# Editing a minibinder against the CS domain of NudC domain-containing protein 2

The binder covers a patch of β-strands, with neighboring loops and short helices, on the CS domain of mouse NudC domain-containing protein 2. Threonines, a tryptophan and exposed backbone groups form the middle of this surface, and mostly acidic side chains surround them.

Target sequence: CGTPWGQWYQTLEEVFIEVQVPPGTRAQDIQCGLQSRHVALAVGGREILKGKLFDSTIADEGTWTLEDRKMVRIVLTKTKRDAANCWTSLL

Starting binder, a helical protein of 93 residues: SHMRRIAVMQTLKALLRELRDADEPALKRAIRMTLMAIRTLRKNSGKRLRRIMMREVRDVERVVNKHRHKLSKRAQRKLARIFKRLKRVIAAL

In silico complex, binder last:
Amino acid sequence: CGTPWGQWYQTLEEVFIEVQVPPGTRAQDIQCGLQSRHVALAVGGREILKGKLFDSTIADEGTWTLEDRKMVRIVLTKTKRDAANCWTSLL
Amino acid sequence: SHMRRIAVMQTLKALLRELRDADEPALKRAIRMTLMAIRTLRKNSGKRLRRIMMREVRDVERVVNKHRHKLSKRAQRKLARIFKRLKRVIAAL
């Protein structure tokens, strides 16, 4: 699914959020909060994404990285993994 | 045990955080391998988990050590402490 800041997609078990950031962005410029049902991402103090997730995730398993193409990739683990629980939106 | 897996996950995330903060291109592979180790812990259980996790973590440590000369002494000390803790908590699985 495309968004103004990048894209998100999912599998049965995981949610992926990929946010484009300016060239030269460093990991220390990124503020990322990952909670069971909430996500927040700011780059250089500018809020890009913040809100309540469609469904809950396992907070301890959420990760983020800054990829070579100057993209932040967030990976979340769903608490409900059956096919009937496909997320229809990110937030 | 549930608590032991939590300790391993938390320590892997601390490792990931330190590798990100080092901002060193040579450690890109170590970051990818740490993400794979996190996936291994999420997707697996049973008798082999300890062995698999220990192998993967030692592989990450090997890559980090290959490039340690590119890191500050502070970063080297932090990573050494994290790997020591990580091996300890994995051994307890």
């Amino acid at each position: 699914c495309g968004t103004p800041w990048g894209q998100w997609y999912q599998t049965l078990e995981e949610v992926f959020i990929e946010v484009q950031v300016p060239p030269g962005t460093r990991a220390q410029d990124i503020q990322c909060g990952l909670q069971s049902r909430h996500v927040a991402l700011a780059v250089g103090g500018r809020e890009i994404l913040k809100g309540k997730l469609f469904d809950s995730t396992i907070a301890d398993e959420g990760t983020w990285t800054l990829e070579d193409r100057k993209m932040v990739r967030i990976v979340l683990t769903k608490t409900k993994r059956d096919a009937a629980n496909c997320w229809t939106s990110l937030l | 045990s549930h608590m032991r897996r939590i300790a391993v996950m938390q320590t892997l995330k601390a490792l990931l955080r330190e590798l990100r903060d080092a901002d060193e291109p040579a450690l890109k592979r170590a970051i990818r391998m740490t993400l794979m180790a996190i996936r291994t812990l999420r997707k697996n259980s049973g008798k082999r988990l300890r062995r698999i996790m220990m192998r993967e973590v030692r592989d990450v440590e090997r890559v980090v050590n290959k490039h340690r000369h590119k890191l500050s002494k502070r970063a080297q000390r932090k990573l050494a402490r994290i790997f020591k803790r990580l091996k300890r908590v994995i051994a307890a699985l």

All structures and binding effects here are computed, so experiments might show something different.

At the start, binder helix 1 hydrogen-bonds to the target backbone through Lys13 and Arg20. Helix 2 supplies salt bridges, pairing Lys28, Arg39, Arg42 and Lys43 with target carboxylates. Each design is made from, and compared with, the best one so far, called the working design.

## Design 1: Asp21Leu

With Asp21Leu installed, the binder is predicted to be inferior. Asp21, on helix 1, has no lasting contact with the target, and the leucine variant cannot be placed reliably, so the contacts do not explain the decline. The starting binder remains the working design.

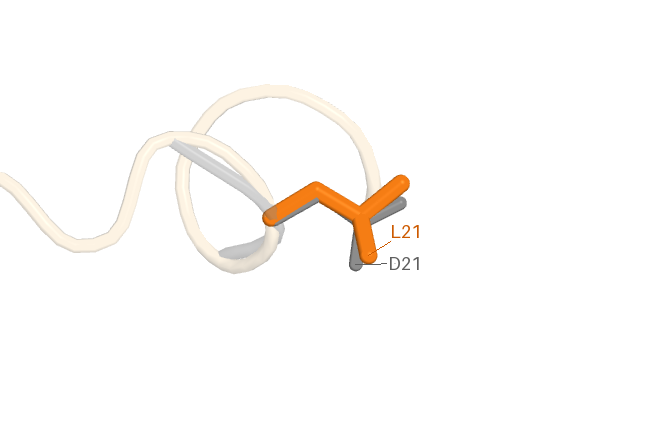
Asp21Leu, with the old binder laid onto the new pose; old side chains are gray, new ones orange, and target residues, where drawn, blue. The close-ups each come from a single predicted structure, whose polar contacts are dashed; the description keeps to bonds found in a majority of the models.

## Design 2: Lys13Tyr and Arg42His

The Lys13Tyr and Arg42His changes seem to hurt predicted binding. Binder Lys13 normally hydrogen-bonds to the backbone of target Asp60 and Gly62, while binder Arg42 pairs with target Glu14 and Glu61. The variant has no dependable pose. Losing two positive charges beside an acidic patch is a plausible cause, though the edits cannot be judged separately. Neither is kept.

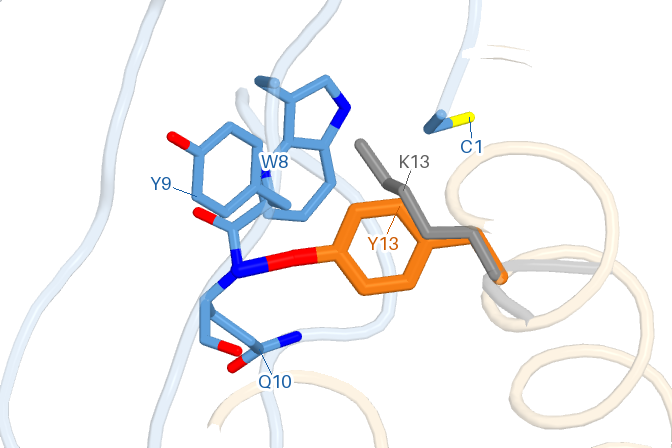
Lys13Tyr, with the old binder overlaid on the new pose, beside target Cys1, Trp8, Tyr9 and Gln10.

## Design 3: Lys13Arg and Ile38Leu

Lys13Arg and Ile38Leu in the binder are expected to lower affinity. Arginine preserves the charge of Lys13, and leucine preserves the hydrophobicity of Ile38, a helix 2 residue that grazes target Thr63. Even so, the binder's placement becomes uncertain, suggesting that shape matters at one or both positions. Both edits are dropped.

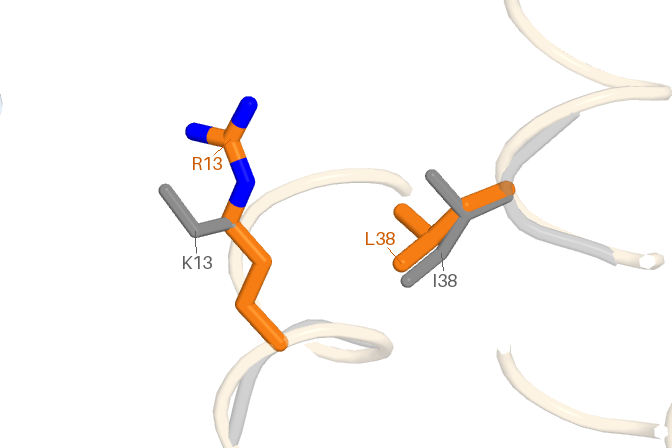
Lys13Arg and Ile38Leu, with the old binder superimposed on the new pose.

## Design 4: Arg20Gln and Ile90Val

With Arg20Gln and Ile90Val installed, the binder is predicted to be far superior. On helix 1, Arg20 lies against target Trp64 and hydrogen-bonds to its backbone. Gln20 bonds to the backbone of both Trp64 and Leu66 and rests on Thr65 between them. Binder Arg17 also settles against Trp64, while binder Lys13 stops packing against target Asp60.

A glutamine amide can both donate and accept hydrogen bonds, which suits an exposed strand backbone. Position 90, on helix 4, makes no lasting contact either way, so Gln20 is the likelier contributor, although it is not tested alone. Both edits enter the working design.

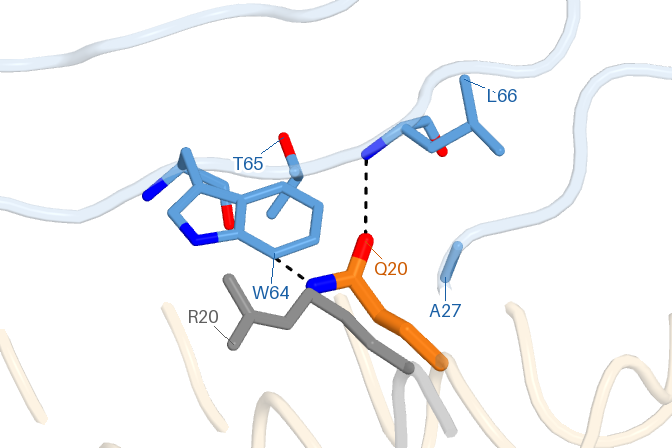
Arg20Gln beside target Ala27, Trp64, Thr65 and Leu66.

## Design 5: Arg17Met and Arg39Val

The Arg17Met and Arg39Val changes seem to hurt modelled binding badly. Met17 still lies against target Trp64, but Val39 cannot maintain the arginine's salt bridge to target Glu14. Binder Ile38 also loses its packing with target Thr63, although binder Lys13 and Asp23 gain contacts. These mixed shifts do not clearly account for so large a drop. The working design stands.

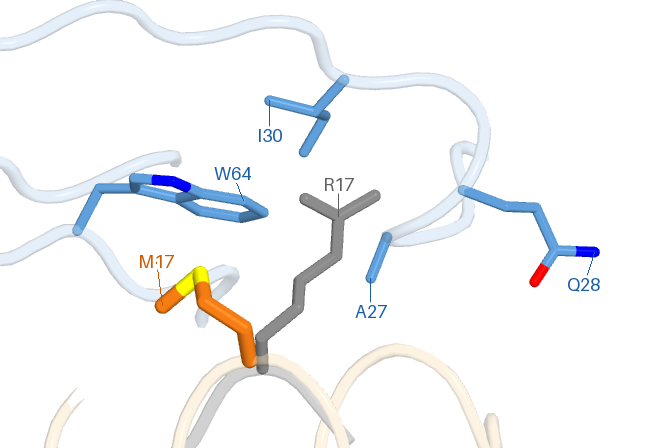
Arg17Met beside target Ala27, Gln28, Ile30 and Trp64.

## Design 6: Gln20Val and Ile31Gln

Gln20Val and Ile31Gln are expected to lower affinity sharply. Valine has no side-chain amide to bond with the backbone of target Trp64 and Leu66. On helix 2, glutamine puts a polar group where Ile31 brushes target Thr65. Either could disturb the center of the interface, but no trustworthy pose is available to tell. Neither is kept.

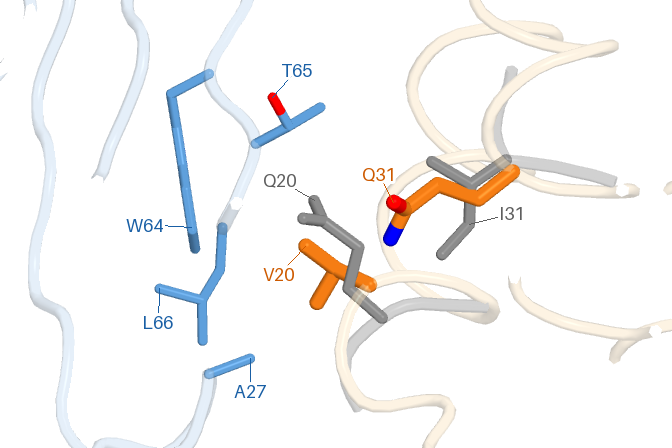
Gln20Val and Ile31Gln with target Ala27, Trp64, Thr65 and Leu66.

## Design 7: Ile6Arg and Asp21Leu

With Ile6Arg and Asp21Leu installed, the binder is predicted to be superior. Near the start of helix 1, Ile6 scarcely reaches target Asp60, whereas Arg6 lies against it and forms a salt bridge. At the other end, Leu21 turns a glancing contact with target Ala27 and Gln28 into real packing. Binder Arg17 loses its contact with target Trp64.

Asp21Leu alone is unfavorable in the starting binder, so its effect may depend on Gln20 or Arg6, or the arginine may outweigh it. Both edits join the working design.

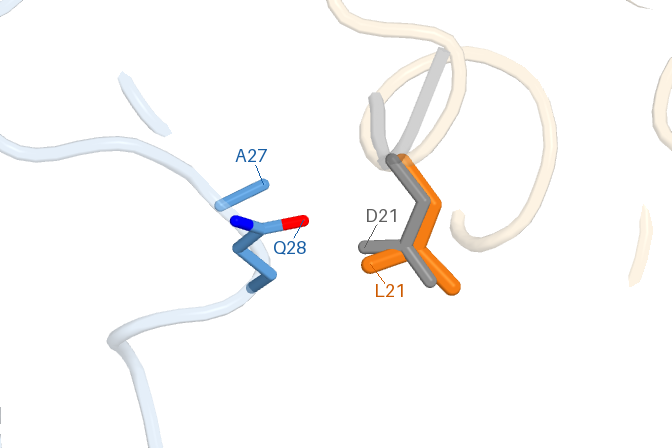
Asp21Leu beside target Ala27 and Gln28.

## Design 8: Val89Leu

The Val89Leu change seems to do essentially nothing to predicted binding. Neither side chain at this helix 4 position engages the target. Elsewhere, binder Gln10 gains a hydrogen bond to target Asp60, and binder Arg17 reaches target Ala27 and Trp64, so extra modelled contacts need not mean a better design. The edit is set aside.

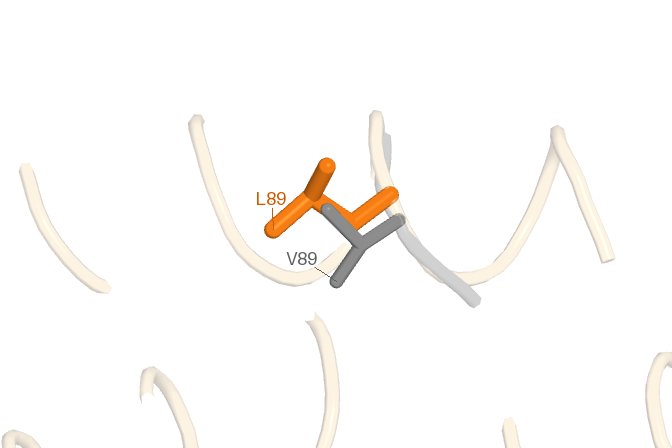
Val89Leu, with no target residue near enough to draw.

## Design 9: Met36Ala and Phe83Leu

Met36Ala and Phe83Leu are expected to leave affinity intact. Both shrink hydrophobic side chains, on helices 2 and 4 respectively, and neither position holds a target contact before or after, which probably explains the tolerance. Binder Lys28 adds packing against target Asp68 without evident benefit. The working design is unchanged.

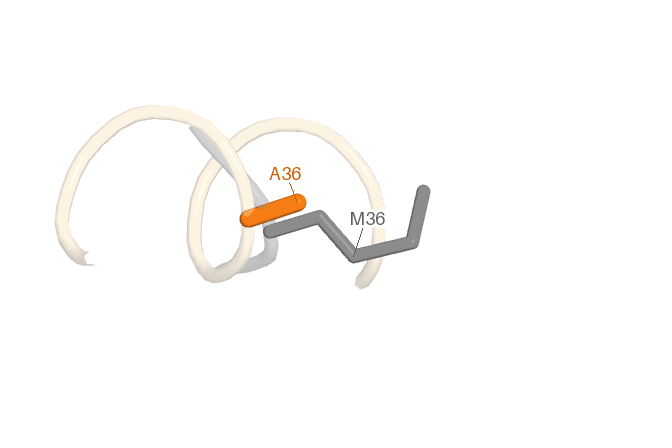
Close-up of Met36Ala in the binder.

## Design 10: Arg6Asn and Leu16Phe

With Arg6Asn and Leu16Phe installed, the binder is predicted to be far inferior. Short, neutral asparagine cannot reproduce the salt bridge to target Asp60. Leu16, on helix 1, fits against target Thr63 and Thr65, where a rigid aromatic ring may be too bulky. Without a reliable pose, both explanations remain inferences. The pair is discarded.

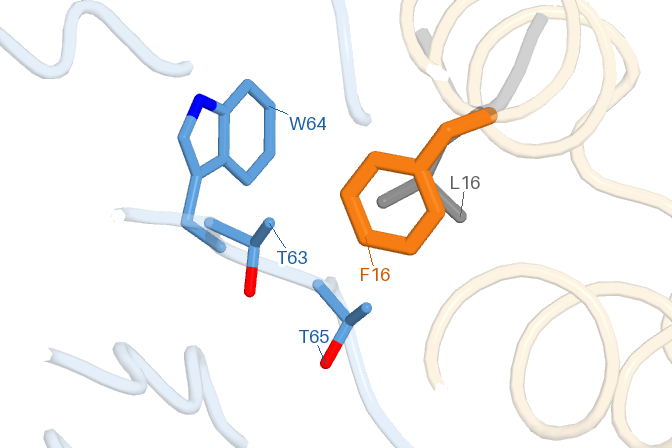
Leu16Phe beside target Thr63, Trp64 and Thr65.

## Design 11: Arg17Leu

The Arg17Leu change seems to help predicted binding. In the working design, Arg17 on helix 1 has no stable target partner, whereas Leu17 nestles against target Trp64. A compact hydrophobic side chain probably suits the indole ring better than a flexible, charged one. As the only edit, Arg17Leu earns the credit, and it is carried forward.

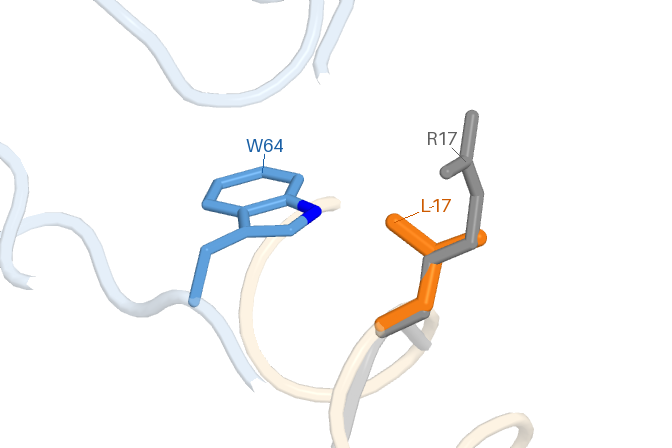
Arg17Leu beside target Trp64.

## Design 12: Val89Ala and Val90Ile

Val89Ala and Val90Ile are expected to leave affinity about where it is. Both helix 4 positions stay out of the interface. Binder Arg42 loses its packing with target Thr77, and binder Lys43 its salt bridge to target Glu13, at no apparent cost. The harmless return of Ile90 further points to Gln20 as the useful change in Design 4. Neither edit is adopted.

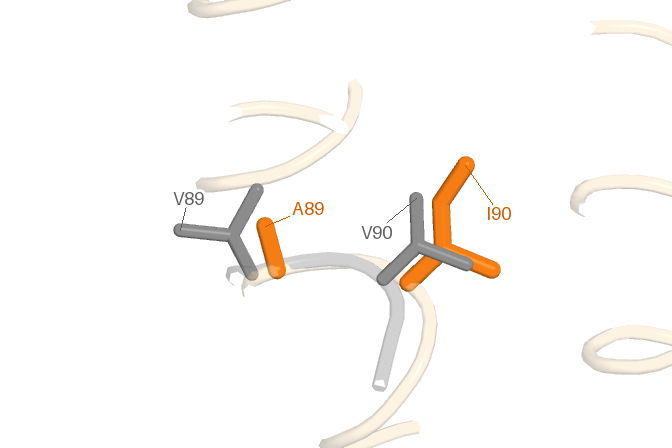
Val89Ala and Val90Ile, with no target residue within drawing range.

## Design 13: Lys13Asn and Ile38Asn

With Lys13Asn and Ile38Asn installed, the binder is predicted to be inferior. Lys13 hydrogen-bonds to the backbone of target Ala59, Asp60 and Gly62, but the shorter Asn13 reaches only Asp60. Where Ile38 sits against target Thr63, Asn38 merely skims it and Glu61.

Binder Arg42 also loses its salt bridge to target Glu61 and its packing with Thr77, while binder Lys43 approaches the like-charged target Arg81. New packing by binder Met9 apparently cannot compensate. The working design stays.

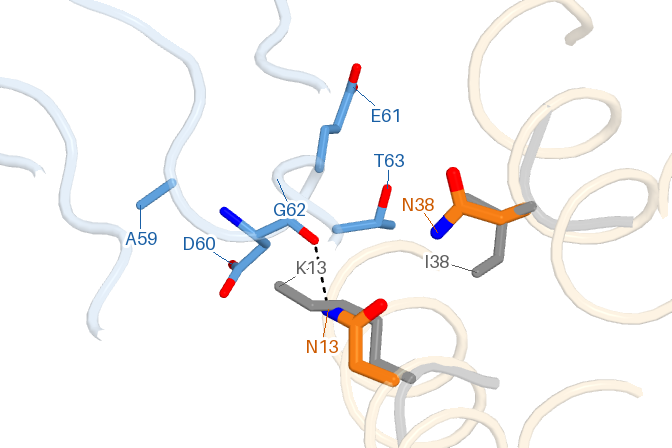
Lys13Asn and Ile38Asn with target Ala59, Asp60, Glu61, Gly62 and Thr63.

## Design 14: Lys28Arg and Arg39Tyr

The Lys28Arg and Arg39Tyr changes seem to make little difference to computed binding. On helix 2, Arg28 preserves the salt bridge to target Asp68, while Tyr39 gives up the one to target Glu14. That bridge therefore looks dispensable here, perhaps because binder Arg42 also pairs with Glu14, and its loss alone is unlikely to explain Design 5. Neither edit is retained.

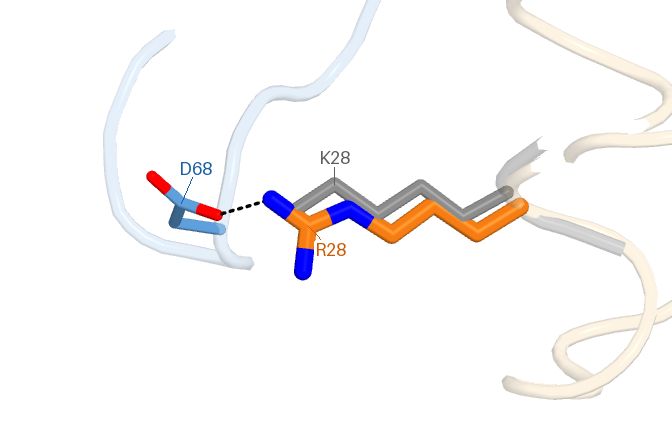
Lys28Arg beside target Asp68.

## Design 15: Lys13Glu and Ile31His

Lys13Glu and Ile31His are expected to lower affinity greatly. Glutamate cannot donate lysine's hydrogen bonds to the target backbone, and it would bring negative charge near target Asp60 and Glu61. Histidine introduces a polar ring where Ile31 lightly meets target Thr65. No convincing pose emerges, so these causes are only plausible. Both edits are rejected.

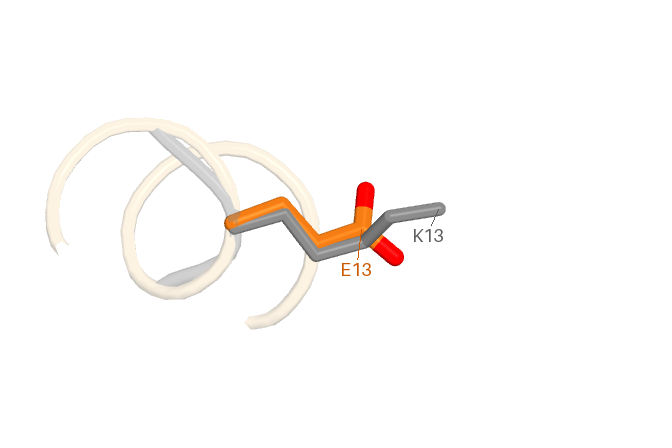
Lys13Glu, with the old binder laid onto the new pose.

## Design 16: Leu21Tyr and Arg29Pro

With Leu21Tyr and Arg29Pro installed, the prediction is that the binder is probably inferior. Tyr21 retains the packing against target Ala27 and Gln28 and adds a backbone hydrogen bond to Gln28. Position 29 holds no target contact either way, but proline lacks a backbone NH and may distort helix 2. Binder Arg42 and Lys43 lose the same contacts as in Design 12, so those losses explain little. Neither edit is kept.

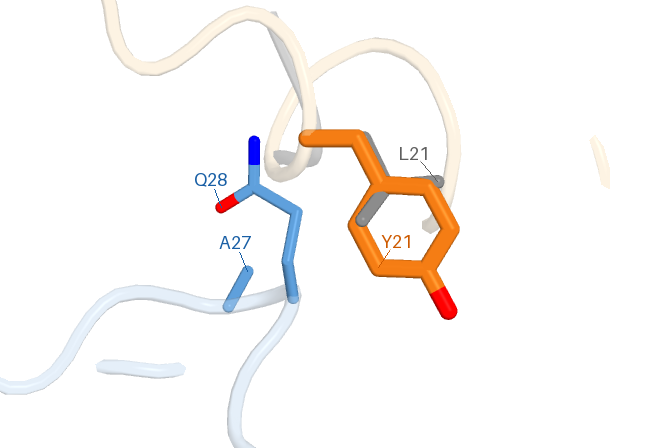
Leu21Tyr beside target Ala27 and Gln28.

## The final design

Design 11 is the best overall, carrying Ile6Arg, Arg17Leu, Arg20Gln, Asp21Leu and Ile90Val. It is predicted to bind far better than the starting binder, and its interface is modelled with confidence.

Final sequence: SHMRRRAVMQTLKALLLELQLADEPALKRAIRMTLMAIRTLRKNSGKRLRRIMMREVRDVERVVNKHRHKLSKRAQRKLARIFKRLKRVVAAL

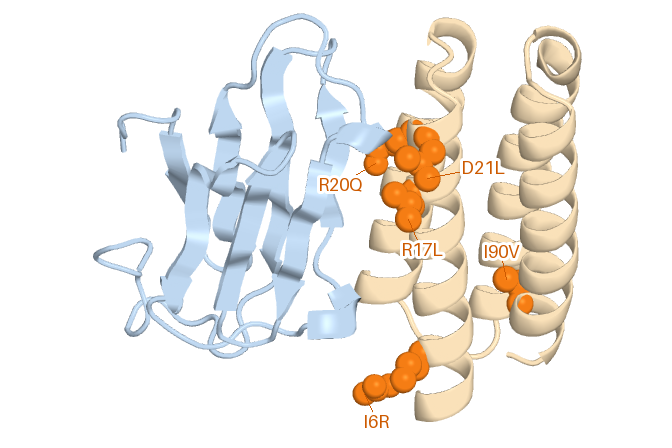
The final complex, with the target pale blue, the binder pale orange and side chains that differ from the start as orange spheres.

## What this target wants from a binder

At the center, the predictions favor an amide at binder position 20 to hydrogen-bond with the backbone of target Trp64 and Leu66. Around it they favor aliphatic side chains: binder Leu17 on target Trp64, binder Leu16, Leu35 and Ile38 over target Thr63 and Thr65, and, in this setting, binder Leu21 on target Ala27 and Gln28.

Around the acidic rim, they favor positive charge. Binder Lys13 engages the backbone around target Asp60, binder Arg6 pairs with that residue's carboxylate, and binder Arg42 bridges target Glu14 and Glu61. Either lysine or arginine at position 28 serves target Asp68. The salt bridges from positions 39 and 43 appear less important, and modest hydrophobic swaps on helix 4 offer little.

The predictions argue against replacing Lys13 or Gln20, enlarging Leu16, putting polar side chains at positions 31 and 38, and probably placing proline in helix 2. Each of these cautions comes from paired edits, so the cost at any single position remains uncertain.